The binder covers a mixed surface of a bacterial heme-binding protein: a largely nonpolar stretch of helix and loop, with charged and polar side chains around it. Every structure and effect described here is a prediction, and none rests on a binding measurement.

Target sequence: MKTVPSLKLTEEGAATILQAALQKARSMKVIVSIAVVDDGGHLLAFMRNDGARLHTVPVALAKARSAALTRNPSGKKSPSGRDMDDHQALAITLAAGPGSIVTFPGGVPISVTGHFVGAVGVSGAKSEEDREIAEAGIAALGT

The starting design, a 74-residue minibinder: HNMITEEEVDAADDEKLDLQLQFMAAFGAFQEENGSGPKIPLPQEIKDLFSAAFAAEKAFDDAVSQLREQRAQQ

This is the structural model for those sequences.
């Protein structure tokens, strides 16, 4: 076989993720911007909460794109959950190339039945809260 | 007297963003000039910006926690 079947995140799936992430942010009483991107890192859905600072807009997208590129959460934790020191985090940034990786928490890749389909990026709350909001959005896909 | 204000939390957010952008710009310029990949030694100035950006992230997180704690004491 020279090709394989793949899954694509739809606008309906992206909207589901976005709404669940918004609901999580509301329950945590935080104000954020949320970006959902496809497997190529292109924007599918976005929401800025009323009151979110405007810089959260480009940062949320950057986190989403970084997670899509690496297929790993953005931040200083390895895929196994171990903390990386500054040297390790910087090494990954160097390996990925210019403008490709952000080491700030809040970007999380989306997988469905073992297929990578996109990523979510969140900005505006504390670092760990941004990640939690993204994860709650993804969990709404159910698989 | 030394309570944190919303303006001070916003200032910490601005500092975090500023340092994150300074690092990304300096790193991008370095890679444009020297190529990509881990094999080229990174200048100390860029390593320092990277560390400063993460310290500013923690400072922002701490500032948010302090403001929330103050409001919960009312």
């Amino acid at each position: 076989m020279k090709t394989v079947p793949s899954l694509k995140l739809t606008e309906e799936g992206a909207a589901t993720i976005l709404q669940a992430a918004l609901q999580k942010a509301r329950s945590m009483k935080v104000i954020v911007s949320i970006a959902v991107v496809d497997d190529g890192g292109h924007l599918l859905a976005f929401m800025r909460n009323d009151g979110a600072r405007l810089h959260t807009v480009p940062v949320a997208l950057a986190k989403a794109r970084s997670a899509a590129l690496t297929r790993n959460p953005s931040g200083k934790k390895s895929p196994s959950g171990r903390d990386m020191d500054d040297h390790q985090a910087l090494a990954i940034t160097l390996a990925a190339g210019p403008g490709s990786i952000v080491t700030f928490p809040g970007g999380v890749p989306i997988s469905v039945t073992g297929h990578f389909v996109g990523a979510v990026g969140v900005s505006g709350a504390k670092s760990e809260e941004d990640r939690e909001i993204a994860e709650a959005g993804i969990a709404a896909l159910g698989t | 007297h030394n309570m944190i204000t919303e303006e001070e939390v916003d200032a910490a957010d601005d500092e975090k963003l500023d340092l994150q952008l300074q690092f990304m710009a300096a790193f991008g310029a370095f890679q444009e000039e020297n190529g990509s990949g881990p094999k080229i030694p990174l200048p100390q100035e860029i390593k320092d910006l990277f560390s400063a950006a993460f310290a500013a992230e923690k400072a922002f997180d701490d500032a948010v926690s302090q403001l929330r704690e103050q409001r919960a004491q009312q």

Binder helix 1 runs from target R53 and H55, past F104, to L90, T93, L94 and P98. Helix 2 returns from target D86 and L90, over K76 and T103, to K126, S127 and E129.

## Step 1: S51R

Binder S51, on helix 2, hydrogen bonds to target D86. With arginine there, the design ranks higher and becomes the running best. R51 forms a salt bridge with D86, and a charged partner probably suits this carboxylate better than a hydroxyl does. Helix 1 contacts also shift, with binder D18 replacing D13 as the hydrogen-bond partner of target H55.

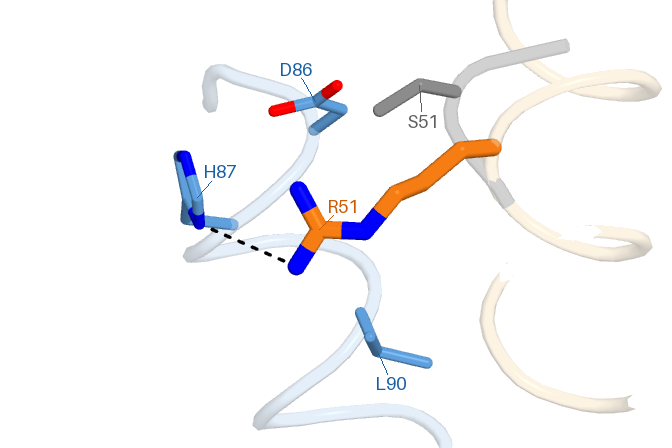
S51R, with the old side chain in gray, the new one in orange, and target D86, H87 and L90 in blue. Throughout, dashed lines are the polar contacts of just the one model drawn; the text counts only contacts that most of the models share.

## Step 2: Q31M and F60N

Binder Q31 rests against target P98, while binder F60 grazes target G124, A125 and K126. The pair of edits ranks lower and is dropped. M31 still meets P98, but N60 finds no lasting partner. Asparagine is a weak helix former and may support helix 2 less well, though either edit could be responsible.

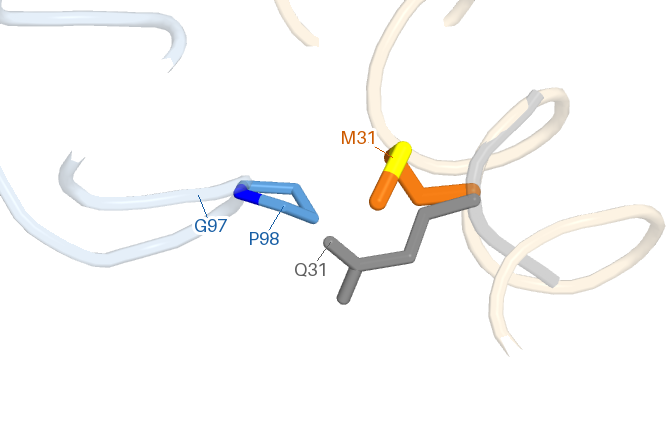
Q31M beside target G97 and P98.

## Step 3: D10E

In the running best, binder D10 only brushes target R53. Lengthening it to glutamate makes the design rank far worse, and the binder can no longer be placed reliably. The charge is unchanged, and so faint a contact does not explain the size of the loss. D10 stays.

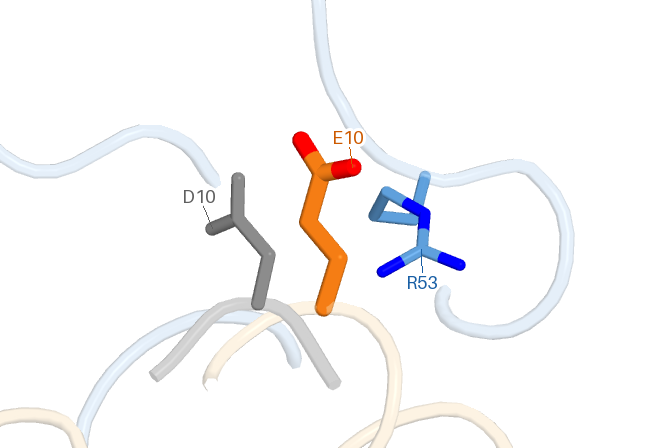
D10E near target R53.

## Step 4: Q20T and D61F

Binder Q20 lies against target F104. Binder D61 contacts target K126 and hydrogen bonds to both the backbone and side chain of S127. This variant ranks far lower, with no dependable binding geometry. Phenylalanine cannot make the aspartate's hydrogen bonds, and threonine may fall short of F104, but the two effects cannot be separated here.

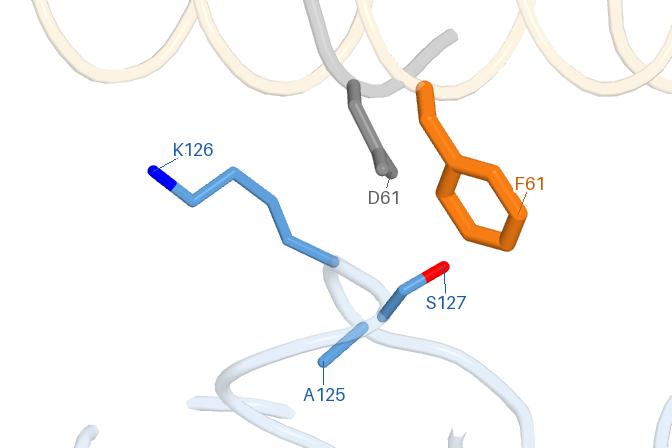
D61F with target A125, K126 and S127.

## Step 5: F54K

The ring of binder F54 sits among target K76, D85, D86 and A89. Lysine ranks worse and is not kept. K54 gains a salt bridge with D86 but remains against K76, so repulsion between the lysines, or loss of the ring's flat surface, may outweigh the new pairing.

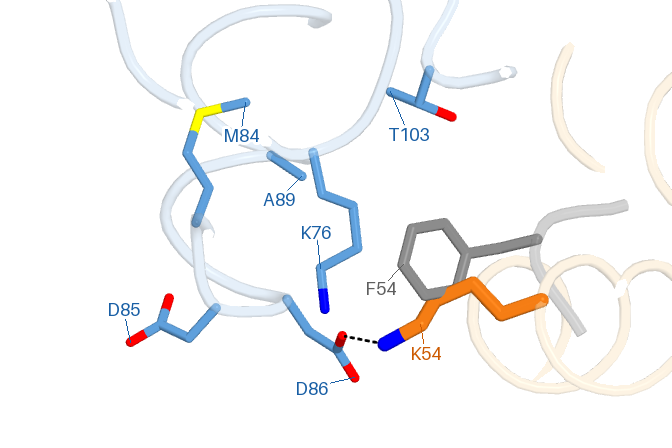
F54K among target K76, D85, D86, A89 and T103.

## Step 6: G28V

Binder G28, in helix 1, makes only glancing contact with target P98. Valine leaves the design ranking far lower and its position on the target uncertain. A plausible reading is that the helix passes too close to the target here to fit a branched side chain.

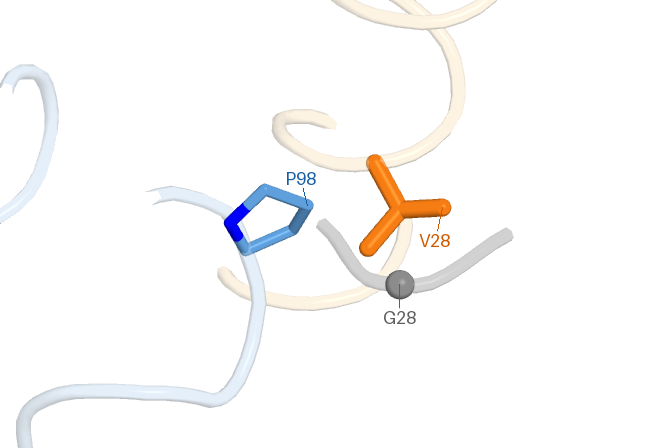
G28V next to target P98.

## Step 7: R51A

This edit removes the binder arginine that pairs with target D86. The result ranks lower, so R51 is retained. A51 hardly reaches D86 and carries no charge. Both serine and alanine now trail arginine, which suggests that its reach and its salt bridge are useful.

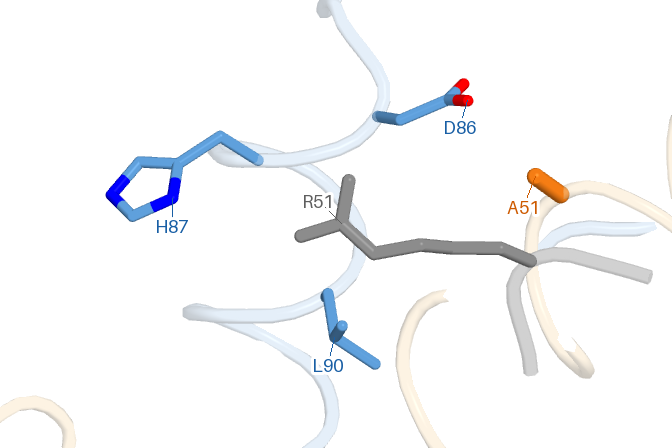
R51A facing target D86, H87 and L90.

## Step 8: R68E

Binder R68 forms a salt bridge with target E129 while lying near the positive charge of target K126. The charge reversal ranks worse. E68 pairs with K126 but now sits near the negative E129, exchanging one repulsion for another. The original pairing may have the better geometry, and it stays.

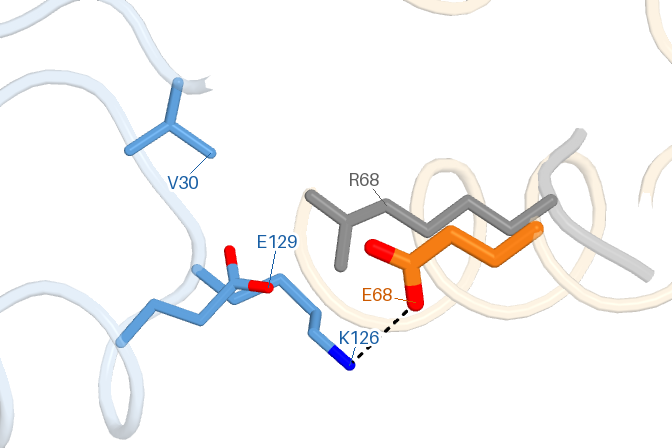
R68E with target V30, K126 and E129.

## Step 9: Q20K and E57F

Binder Q20 and E57 both touch target F104, and E57 also makes a salt bridge with target K76 and a hydrogen bond to S127. Together the edits rank far worse, and no trustworthy complex emerges. Losing the glutamate's polar bonds could be costly, as could placing a charge beside F104; neither is tested alone in this step.

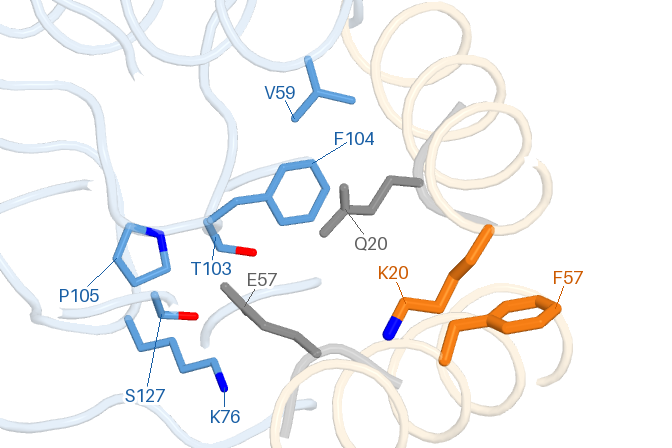
E57F and Q20K, laid onto the earlier design's pose, with target V59, K76, F104 and S127.

## Step 10: F50Y

Binder F50 nestles against target A89, L90 and T93. Tyrosine ranks lower, leaving F50 in place. Y50 keeps L90, touches target D86 and hydrogen bonds to T103, but gives up A89 and T93. The new bond probably does not repay the cost of fitting a hydroxyl into this mostly nonpolar spot.

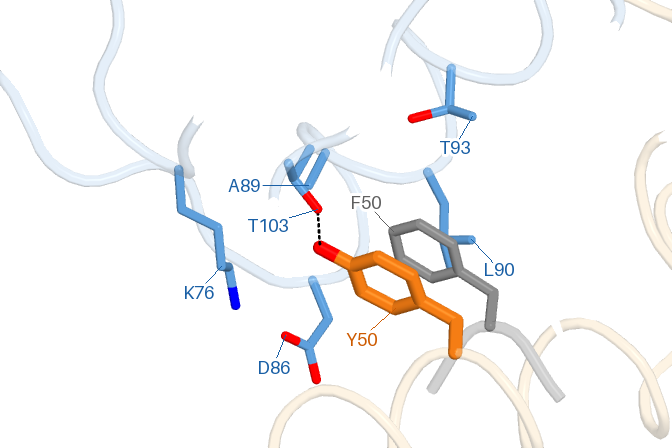
F50Y amid target D86, A89, L90, T93 and T103.

## Step 11: D18A

Binder D18 hydrogen bonds to target H55. Trimmed to alanine, it yields a design that ranks worse and is set aside. A18 is left just skimming H55. The missing bond is a likely contributor, although contacts also change farther off, where binder F27 loses target G97 and P98.

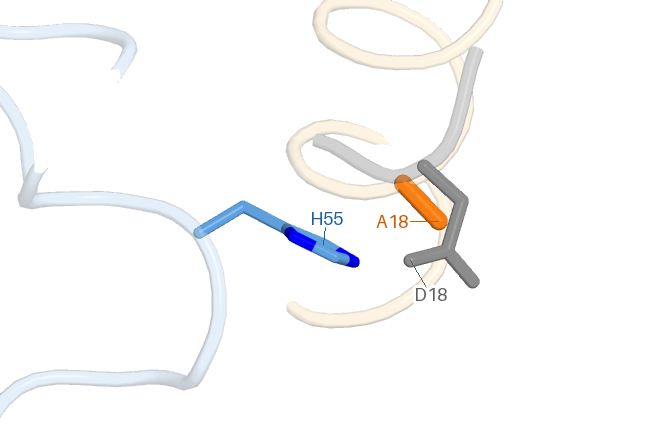
D18A opposite target H55.

## Step 12: Q20R

Binder Q20, the neighbor of target F104, is now edited alone. With arginine the design ranks far lower, and the prediction fails to settle on a binding mode. A longer, charged side chain may not fit beside the ring. All the Q20 replacements so far accompany large losses, suggesting a need for glutamine's size and neutrality, but only this one isolates the position.

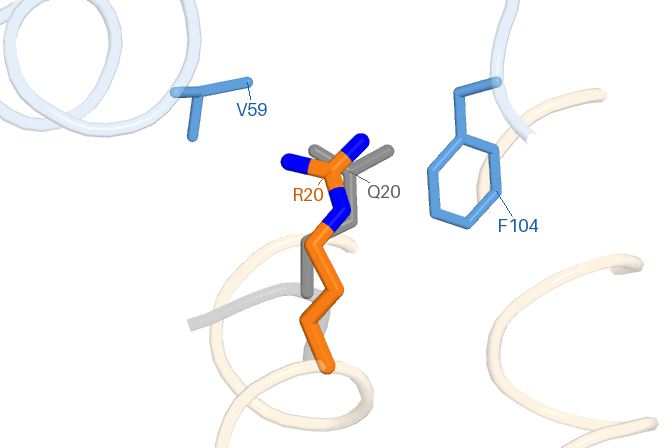
Q20R beside target V59 and F104.

## Step 13: F27L

Binder F27 spans target T93, L94, G97 and P98. The leucine variant ranks lower, so the running best still carries only S51R. L27 reaches just T93, and binder L21 loses target P58 and V59. In this background, the smaller side chain seems to give up useful coverage.

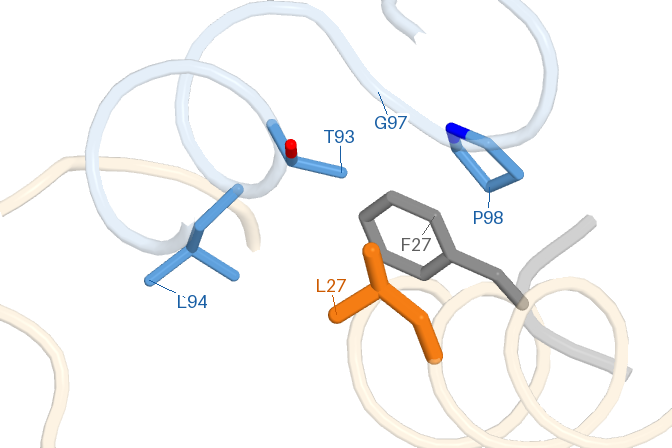
F27L with target T93, L94, G97 and P98.

## Step 14: E32Q and R51K

Binder E32 has no persistent target contact, whereas binder R51 holds the salt bridge to target D86. These edits rank far worse, and the binder's placement becomes unreliable. Lysine keeps the charge but may miss arginine's geometry, and E32 may matter to the binder's own fold or charge balance. The contacts do not settle which.

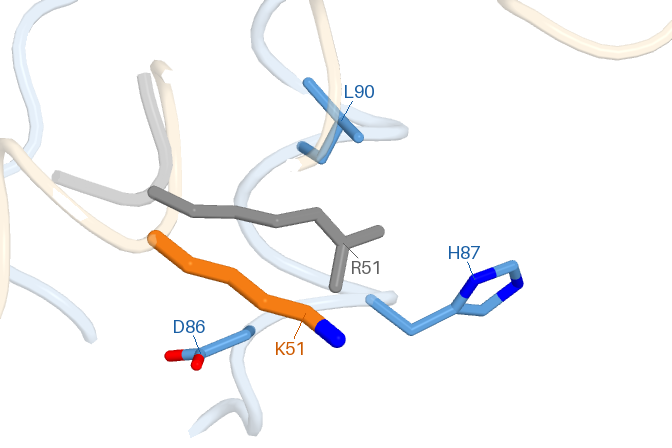
R51K near target D86, H87 and L90.

## Step 15: F54H

Histidine replaces binder F54, whose ring contacts target K76, D85, D86 and A89. The design ranks far higher, and F54H joins S51R in the running best. H54 stays against K76, lies along target T103 and F104, and hydrogen bonds to T103. Histidine probably suits this partly polar site by combining a flat ring, which lysine lacks, with hydrogen bonding, which phenylalanine lacks. On helix 1, binder M24 gains target A62 and V102, while binder F27 loses target G97 and P98.

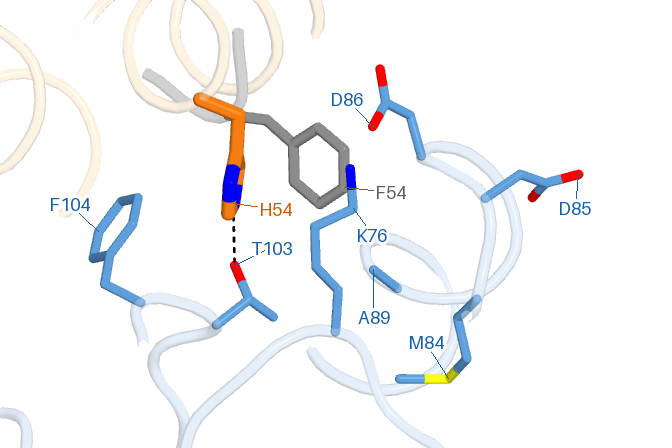
F54H among target K76, D85, D86, A89, T103 and F104.

## Step 16: D61Q

Binder D61 still lies against target K126 and bonds to the backbone and side chain of S127. Glutamine ranks far lower than the running best, with no well-defined docking, and is discarded. The short carboxylate likely fits the S127 site closely and complements K126 in a way that a longer, neutral amide cannot.

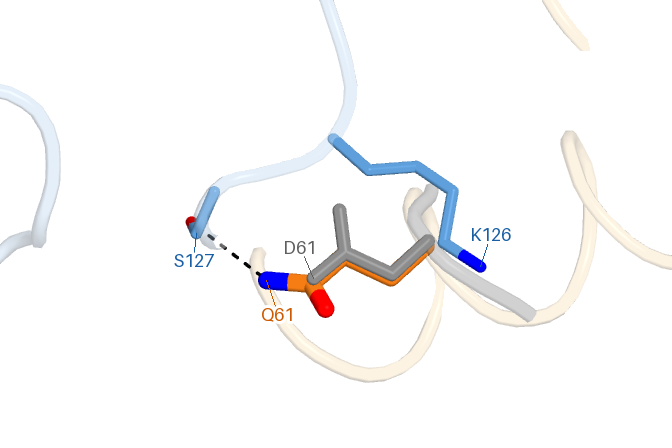
D61Q next to target K126 and S127.

## Step 17: D13S and F27L

Binder D13 forms a salt bridge with target R53, and binder F27 now touches only target T93 and L94. The combination ranks better, and both edits are carried forward. S13 scarcely meets R53, L27 keeps T93, and binder F60 gains contact with target A125.

F27L alone ranks lower in step 13. It may cost less now that the ring no longer covers G97 and P98, or D13S may supply the gain by thinning a cluster of binder aspartates. Neither edit can be credited separately.

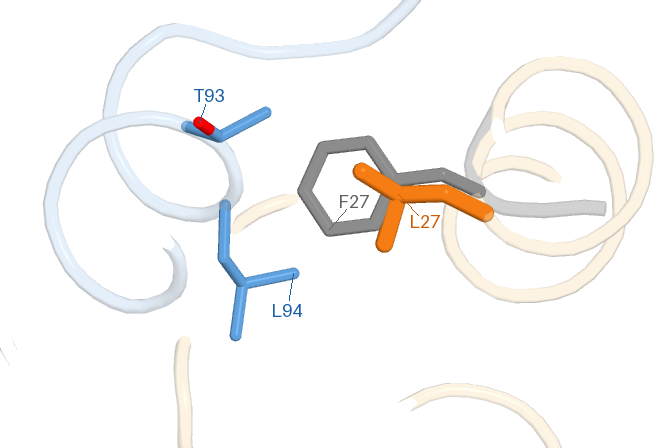
F27L against target T93 and L94.

## The final design and what the target wants

The best design overall carries D13S, F27L, S51R and F54H. It ranks far higher than the start, and its interface is predicted with confidence.

Final sequence: HNMITEEEVDAASDEKLDLQLQFMAALGAFQEENGSGPKIPLPQEIKDLFRAAHAAEKAFDDAVSQLREQRAQQ

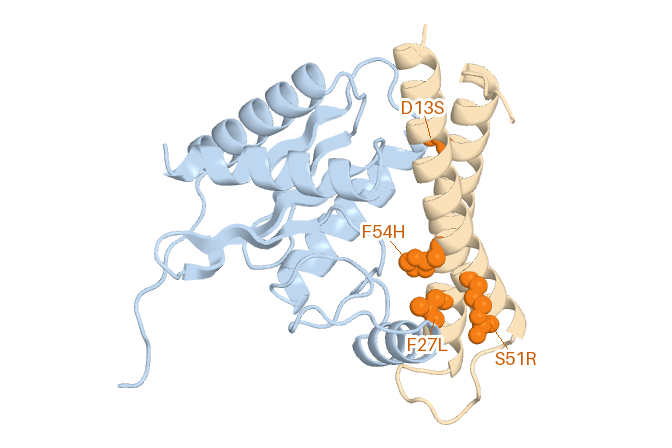
The final complex, with the target in pale blue, the binder in pale orange, and side chains that differ from the start as orange spheres.

On binder helix 2, the predictions favor a nonpolar ring at 50 against target A89 and L90, arginine at 51 for target D86, and histidine at 54 for target T103 and F104. Farther along, they favor aspartate at 61 for target S127, and arginine over glutamate at 68 beside target E129.

On binder helix 1, they favor glutamine at 20 against target F104, glycine over valine at 28, and the original aspartates at 10 and 18. In the final model, binder D10 and D14 pair with target R53, while binder L17 and L21 cover target H55 and V59, though positions 14, 17 and 21 are never varied. Leucine at binder 27 is supported only in the design that also has S13 and H54.

The predictions argue against arginine at binder 20, tyrosine at 50, lysine at 54 and glutamine at 61. A new salt bridge or hydrogen bond does not by itself improve predicted binding here, and even an edit as mild as D10E can unsettle the modelled complex.